# Shaping a nanobody against a cyclophilin-like domain

The target is a cyclophilin TM1367-like domain-containing protein, possibly represented here by a single domain.

Target sequence: MVETKILIDFEDIGIVECTLSDENNPRTYAAVLSRIPFESRANTWGAEIYFDTPITASIENSKKKVNIGDVAYWPPGKALCLFFGPTLASKGSEPVAASPVNVIGKVTKNIDVLSKVKDGTRLMVRFT

Its site combines strand residues, including Arg41, Asn43, Trp45, Tyr50, Asp52, Trp74, Lys78 and Gly120, with a helical turn from Pro75 to Gly77 and loop residues such as Leu88, Ala98 and Asp119.

The binder is a 112-residue nanobody, and both chains are numbered sequentially rather than by an antibody scheme.

Starting sequence: EVQLVESGGGLVQAGGSLRLSCVASGITVLSSVMAWYRQPPGNERDWVATIKKRGTNYADSVKGRFTVSRDNAKNTLYLQMNSLEPEDTATYYCWDAFRDIWGQGTLVTVSS

Predicted starting complex, target first:
């Protein structure tokens, strides 16, 4: 297992730290790392933030039911997703993705920042 | 209930244009993430284009030739296909990401 720390800097709101690993989705993990750093804009969907990336990756070892704090790649949207609570697809308190996602890590610091992020918030993904 | 119905497919010569429609019922296309996929004969279903609240994305093979858009008043998703090539021949499907619902497809055949 290889781990890499990254920062997601939400302009004027705060910075979250994520720890990514190759444990579950190694091809997606490598593809994501190959394109850092990049800028994007946030979208919200319940207690999920997602944003466009320059990354292309296919379905790998994907799932719809994820955990709070999960960082995942969503192929149809070419997007990274940060889950911090129930989404509009959830039936209870657990996050559920709109369609299967490749989980590649977790938010490890400042997860509370995500609840303050709004549609259109500018962001930067970078290494520490 | 949610239904997606594609139309506008047909036979077109290489270099031609075609506009596909996907009429939605039971959802509002503006409030969803919608996509077009295509399935070439004898092949797997391939991603073509996605439209989100903010932004669009295209497969490299169609970038610059295809444009995805939506009309909120008609609750309809469109795929404008220009400079068509024989390799664009496929059944085209629209997809609602938030509900994981597919249309039945519309066949596009591009002749040389």

However believable they seem, the structures and binding effects below are all computed, not measured. Each variant is compared with the parent sequence, meaning the best design up to that point.

## The CDR3 loop

The starting nanobody cannot be placed reliably on the target, so its Phe98 has no established partner. What happens when F98D exchanges that ring for a small acid? Predicted binding is greatly improved, and this variant becomes the parent sequence. Asp98 forms a hydrogen bond with the target's Trp45 and rests against both that residue and Leu88. A carboxylate is a good acceptor for the indole NH of tryptophan, which may help fix the binder's orientation.

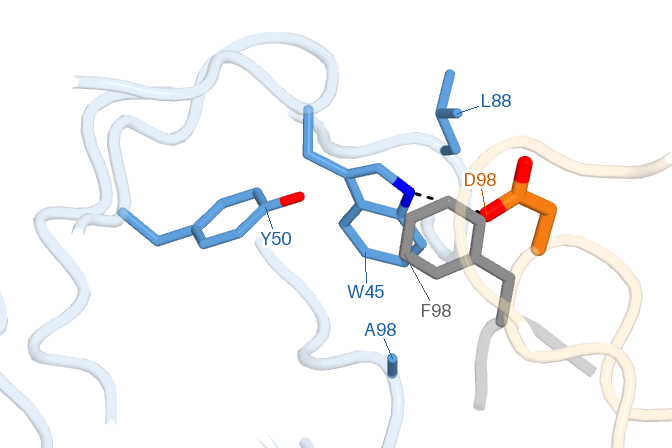
F98D is shown near the target's Trp45, Tyr50, Leu88 and Ala98, with the old side chain gray, the new one orange and target residues blue. The close-ups each come from a single predicted structure, whose polar contacts are dashed; the description keeps to bonds found in a majority of the models.

## CDR2 and its neighbours on the target

The binder's Asn57 lies against the target's Gly77 and Lys78. Can N57V put a hydrocarbon of similar size there? The substitution is predicted to be very harmful, and the model loses any dependable binding arrangement. Valine branches close to the backbone and has no polar group, either of which could suit this spot poorly.

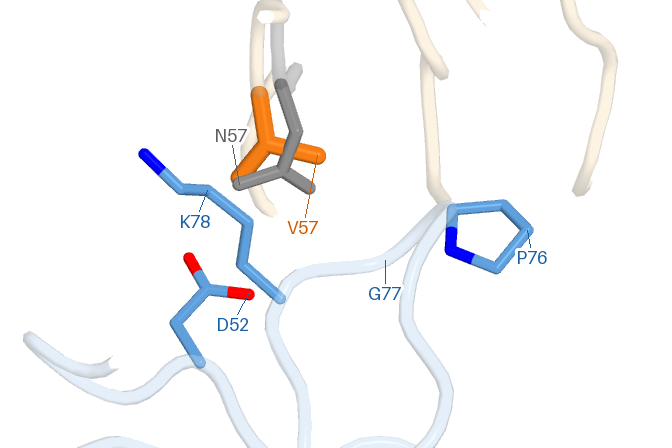
N57V is shown with the target's Asp52, Pro76, Gly77 and Lys78.

Arg54 of the binder leans on the target's Asn43 and Gly120. Is R54K, which keeps the positive charge, an even trade? Predicted affinity is lower. Lys54 makes no lasting contact, and the nanobody shifts. Its Tyr37 gains a hydrogen bond to the target's Ser99, and its Asn57 one to the Pro75 backbone, but Val33, Lys52 and Lys53 lose contacts with the target's Trp74, Tyr50 and Thr44, respectively. Arginine's flat guanidinium group seems to offer something that charge alone does not.

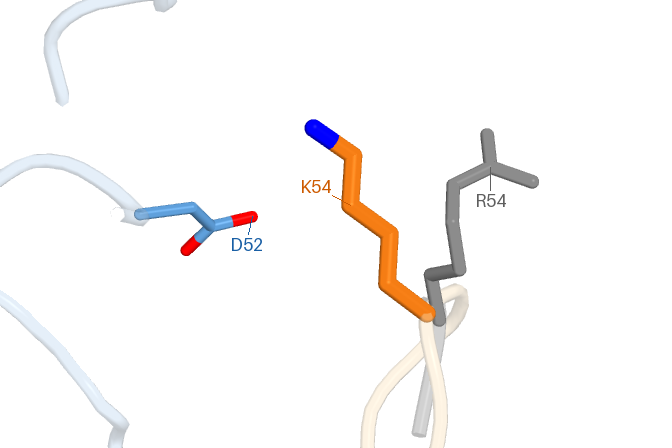
R54K is shown with the target's Asp52, the old binder laid onto the new pose.

The binder's Thr50 hydrogen-bonds to the backbone of the target's Pro76. Could the longer donor supplied by T50K do the same job? This variant underperforms badly in silico, with no trustworthy placement on the target. Lysine probably overshoots the carbonyl that threonine reaches, and it brings a positive charge near the target's Lys78.

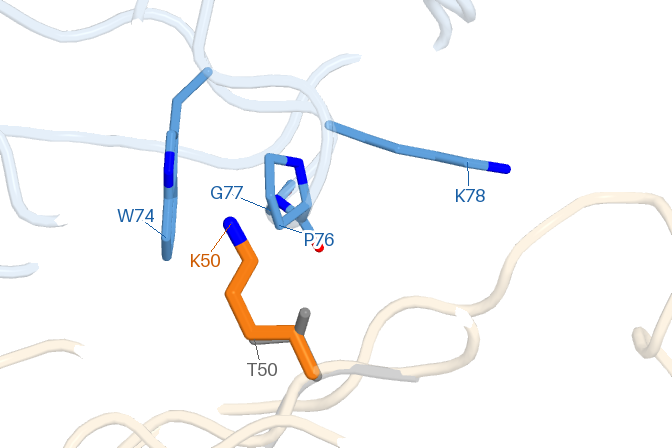
T50K is laid onto the earlier design's pose beside the target's Trp74, Pro76, Gly77 and Lys78.

Tyr58 of the binder only grazes the target's Lys78. What does Y58P do at so peripheral a position? It is predicted to destabilize the complex, and Pro58 keeps no consistent contact with the target. So faint a contact hardly explains the loss. More likely, proline's rigid ring and missing backbone NH disturb this stretch of the binder.

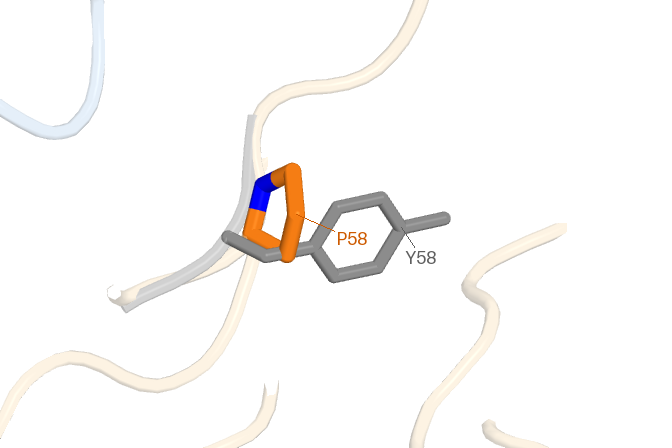
Y58P is shown with the old binder laid onto the new pose and no target residue near enough to draw.

Return to the binder's Asn57, against the target's Gly77 and Lys78. How does the flexible, unbranched side chain of N57M fare? Predicted binding is sharply reduced, and again the complex has no reliable arrangement. Branching therefore cannot be the whole story. Methionine and valine both lack asparagine's amide, which suggests that polarity matters here.

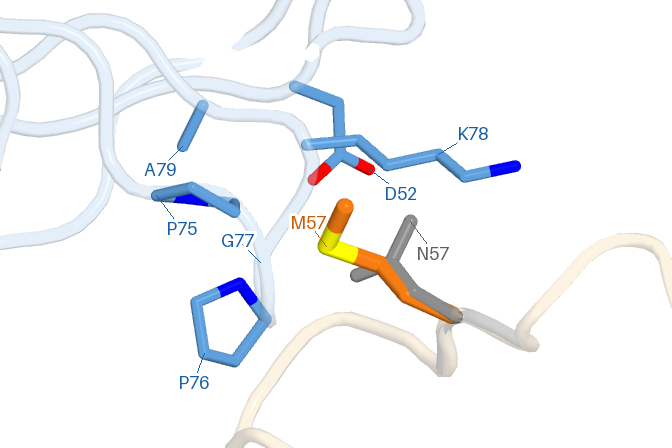
N57M is laid onto the earlier design's pose beside the target's Asp52 and Pro75 through Ala79.

Y58S removes the binder's tyrosine ring, with its light touch on the target's Lys78, but leaves an ordinary backbone. Does that matter? The substitution is predicted to be harmless, though without enough advantage to replace the parent sequence. Ser58 brushes Lys78 much as tyrosine does, so the ring appears dispensable.

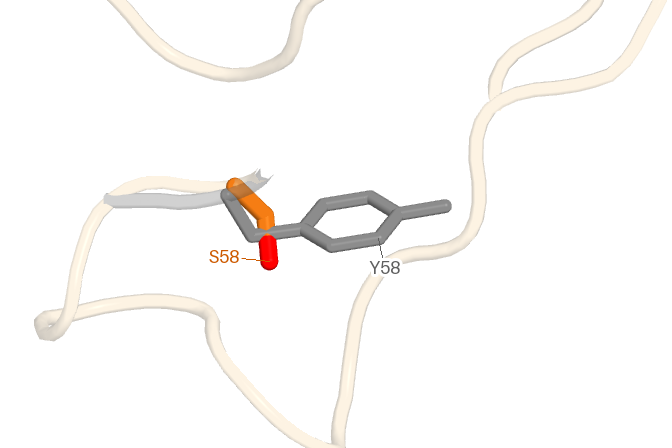
Y58S is shown with no target residue close enough to draw.

## Around the target's Trp45

The binder's Asp98 hydrogen-bonds to the target's Trp45 and also contacts Leu88. With two hydrophobic neighbours, how does D98L do? Predicted affinity is far lower, and the nanobody can no longer be positioned with confidence. Leucine branches like aspartate but cannot accept a hydrogen bond. Together with the original phenylalanine, it suggests that hydrophobic contact is not enough here.

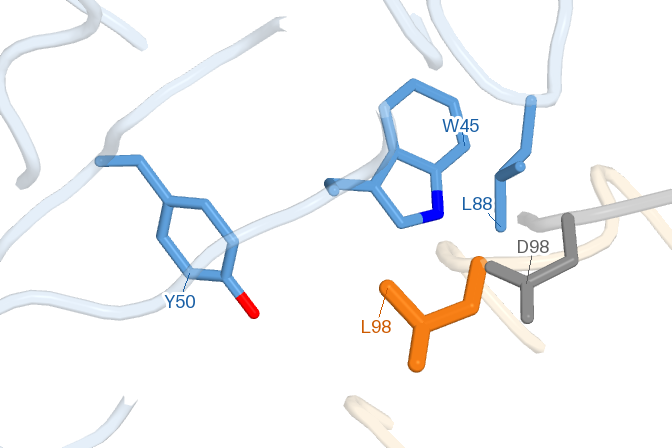
D98L is shown with the target's Trp45, Tyr50 and Leu88.

Ser32, in the binder's CDR1, just skims the same Trp45. What comes of offering that ring an aromatic partner through S32F? The substitution is predicted to destabilize the complex severely, leaving no credible binding mode. Serine's slight contact does not explain this. There may simply be no room for a phenyl ring, either against the target or within the loop.

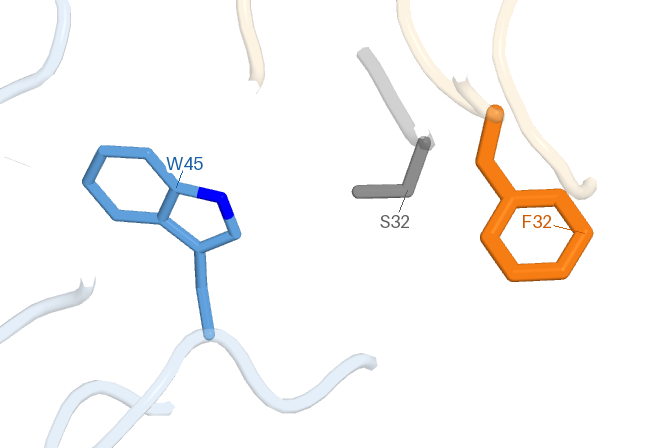
S32F is shown beside the target's Trp45.

## Along the target's helical turn

Consider again the hydrogen bond from the binder's Thr50 to the target's Pro76 backbone. Is T50A, which adds neither bulk nor charge, tolerated? It is predicted to be strongly harmful, and the placement becomes uncertain. Crowding cannot account for this result. What alanine and lysine share is the absence of a hydroxyl close to the backbone, so that short hydrogen bond is probably important.

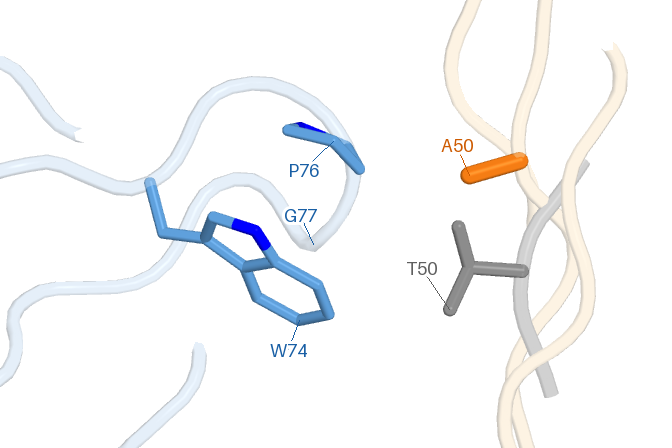
T50A is shown with the target's Trp74, Pro76 and Gly77.

Can Y58Q, with its long polar side chain, make more of the binder's glancing contact between Tyr58 and the target's Lys78? Predicted binding is essentially unchanged, and the parent sequence stays. Gln58 also does little more than brush Lys78. With tyrosine, serine and glutamine all about equal, the cost of proline looks still more like a backbone effect.

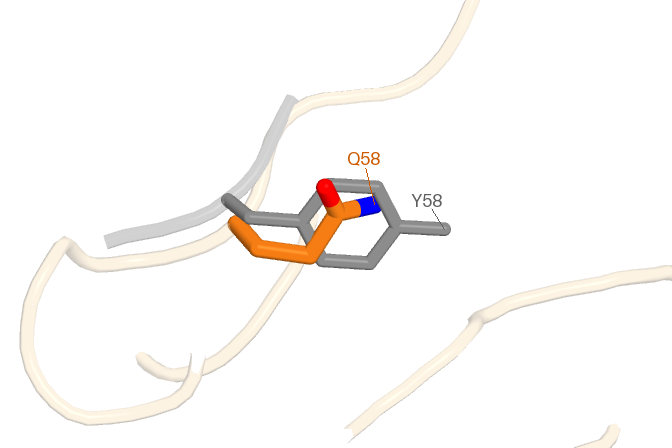
Y58Q is shown with no target residue within drawing range.

## The CDR3 and CDR2 contacts

The binder's Asp98 sits against the target's Trp45 and Leu88, accepting a hydrogen bond from the former. Can D98N, nearly the same shape but neutral, stand in for it? The variant underperforms by a wide margin in silico and has no well-defined position on the target. An amide is a weaker acceptor than a carboxylate, which may be the reason. Aspartate has no salt bridge here, so the contacts leave its advantage only partly explained.

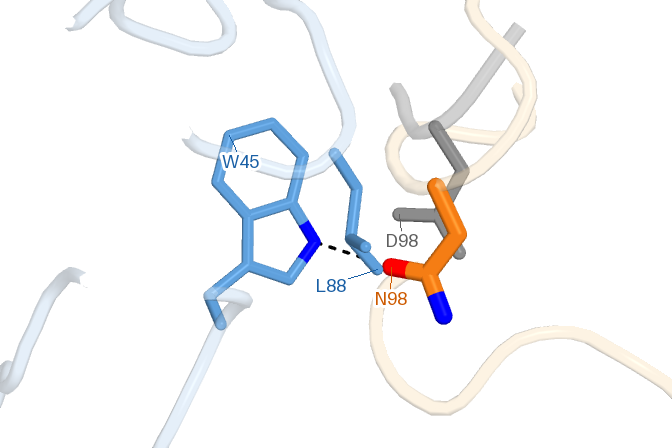
D98N is shown with the target's Trp45 and Leu88.

What if R54A trims the binder's Arg54, which rests on the target's Asn43 and Gly120, to a methyl group? Predicted binding is reduced. Ala54 hydrogen-bonds to Asn43 through its backbone, and the binder's Asn57 gains a bond to the target's Gly77 backbone. However, the binder's Val33 and Asp98 lose their packing against Trp74 and Trp45, respectively. As with lysine, losing a broad side chain here seems to loosen the fit elsewhere.

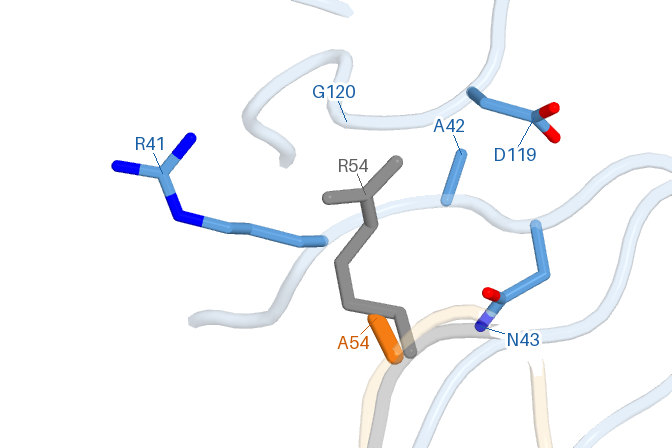
R54A is shown with the target's Arg41, Ala42, Asn43, Asp119 and Gly120.

The binder's Asn57 touches the target's Gly77 and Lys78, with Asp52 nearby. What does the positive charge of N57K bring? Predicted affinity is much lower, and no convincing complex emerges. Any attraction to Asp52 may be outweighed by lysine's length or by repulsion from Lys78. Taken with valine and methionine, this points to a need for a compact, neutral, polar side chain.

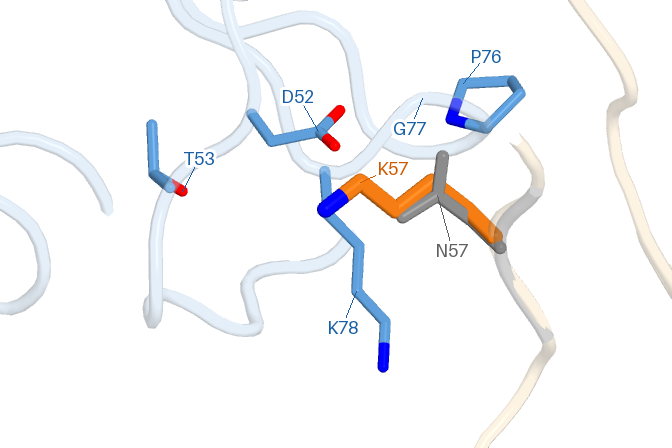
N57K is laid onto the earlier design's pose beside the target's Asp52, Thr53, Pro76, Gly77 and Lys78.

## CDR1 and the aromatic patch

The binder's Val33 lies against the ring of the target's Trp74. V33T keeps the shape while swapping a methyl for a hydroxyl, so is shape sufficient? The substitution is predicted to be highly harmful, and the binding mode is no longer clear. A hydroxyl buried against an aromatic ring would give up water without finding a good replacement, a likely source of the penalty.

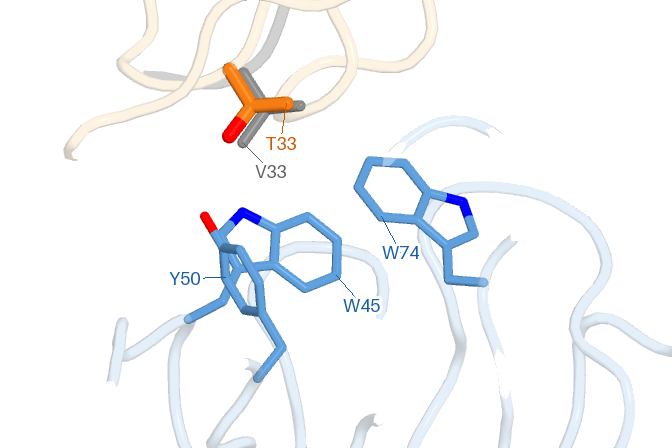
V33T is shown with the target's Trp45, Tyr50 and Trp74.

Does the same Val33 contact with the target's Trp74 have room for the extra carbon of V33L? This variant outperforms in silico and becomes the parent sequence. Leu33 touches both Trp74 and Trp45. Two other contacts lapse, between the binder's Trp95 and the target's Ser99, and the packing of Asp98 against Trp45. Bridging two aromatic rings with one nonpolar side chain apparently more than compensates.

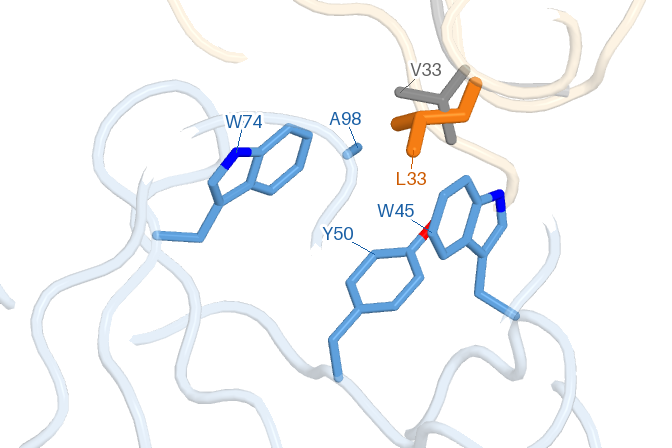
V33L is shown with the target's Trp45, Tyr50, Trp74 and Ala98.

With the binder's Leu33 now spanning the target's Trp45 and Trp74, how does the similarly branched amide of L33N compare? Predicted binding is drastically reduced, and the model cannot settle on a placement. The pattern echoes valine and threonine: at either size, the polar counterpart does far worse. This patch most likely needs a hydrocarbon surface.

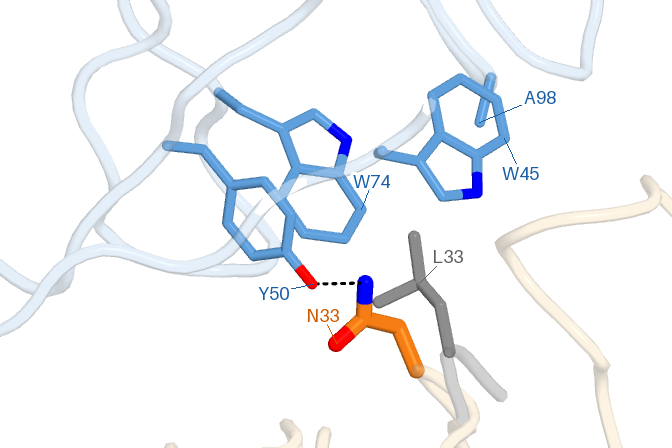
L33N is shown with the target's Trp45, Tyr50, Trp74 and Ala98.

## CDR2 and the target's strands

In the current parent sequence, Arg54 contacts the target's Asn43 and Gly120, and its backbone hydrogen-bonds to Asn43. What follows when R54W replaces the charge with a large ring? The substitution is predicted to stabilize the complex greatly and is carried forward. Trp54 keeps the backbone bond and spreads over the target's Arg41, Asp119 and Gly120. A broad, flat side chain probably suits the surface left open by glycine, which would account for tryptophan leading arginine, and arginine leading lysine and alanine.

Other contacts change too. The binder's Asn57 gains a hydrogen bond to the target's Asp52, while the target's Lys78 gains a hydrogen bond with the Tyr58 backbone and a salt bridge with Asp60. The binder's Lys53 gives up its hydrogen bonds to the target's Thr44.

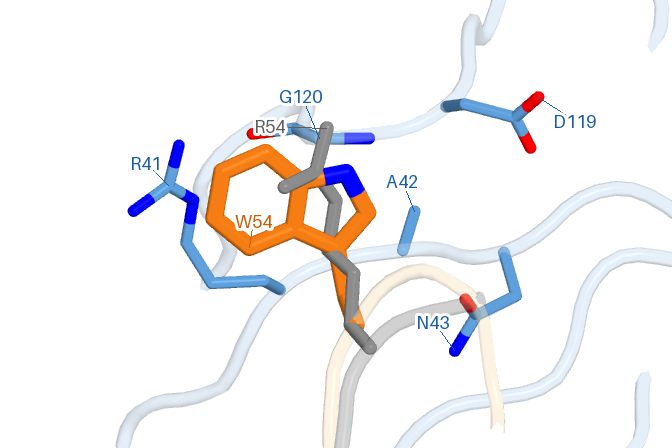
R54W is shown with the target's Arg41, Ala42, Asn43, Asp119 and Gly120.

The binder's Lys52 runs along the target's Tyr50, forms a salt bridge with Asp52 and hydrogen-bonds to the Gly77 backbone. How much of that can K52T preserve? Predicted affinity is far lower, with no dependable arrangement of the two proteins, so lysine stays. Threonine is uncharged and probably too short to reach these partners, although this one variant cannot say which loss matters most.

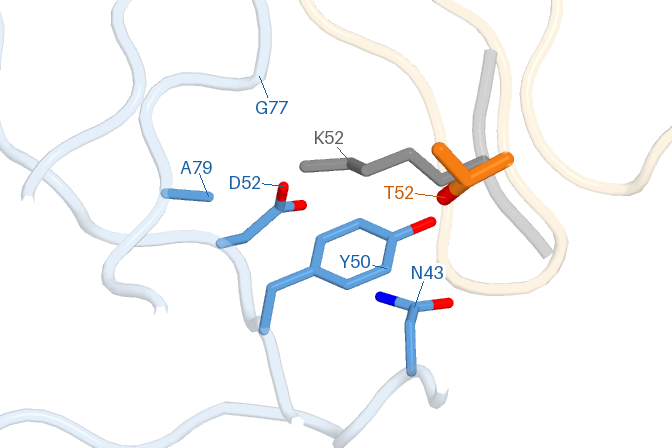
K52T is laid onto the earlier design's pose beside the target's Asn43, Tyr50, Asp52, Gly77 and Ala79.

## What the target wants

The best design overall carries F98D, V33L and R54W. It far outperforms the starting nanobody in silico, and its interface is modelled with confidence.

Final sequence: EVQLVESGGGLVQAGGSLRLSCVASGITVLSSLMAWYRQPPGNERDWVATIKKWGTNYADSVKGRFTVSRDNAKNTLYLQMNSLEPEDTATYYCWDADRDIWGQGTLVTVSS

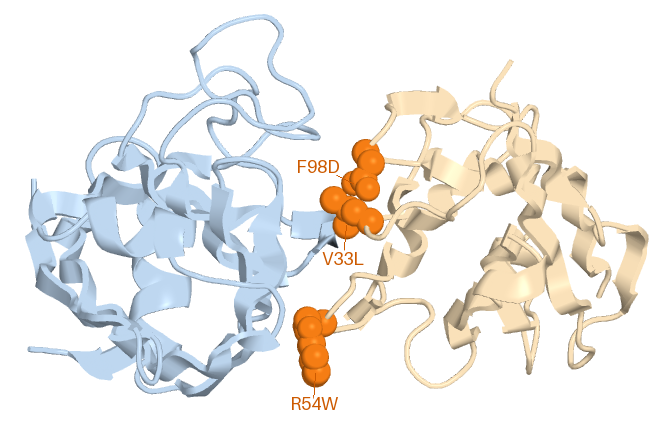
The whole final complex is shown with the target pale blue, the binder pale orange and the side chains that differ from the start as orange spheres.

The predictions favor a nonpolar side chain at binder position 33, best of those tried a leucine, which in the final model meets the target's Trp45, Tyr50 and Trp74. They favor aspartate at 98, hydrogen-bonded to Trp45, and a broad ring at 54, over Arg41, Asp119 and Gly120.

Around the target's helical turn, they favor keeping the binder's precise polar contacts: the Thr50 hydroxyl to the Pro76 backbone, the Lys52 amine to Asp52 and Gly77, and the Asn57 amide to Asp52. Further support comes from binder residues that were never varied. Trp47 contacts the target's Pro76 and Lys78, Trp95 meets Trp74 and Ala98, and Lys53 and Asp60 form salt bridges with Asp119 and Lys78, respectively. The binder's Lys63 remains close to the like charge of Lys78, with an untested effect.

The predictions argue against polar groups at 33, bulk at 32, neutral replacements at 98, slender or small side chains at 54, and hydrophobic or long charged ones at 57. Position 58 appears to allow a range of side chains, provided proline is avoided.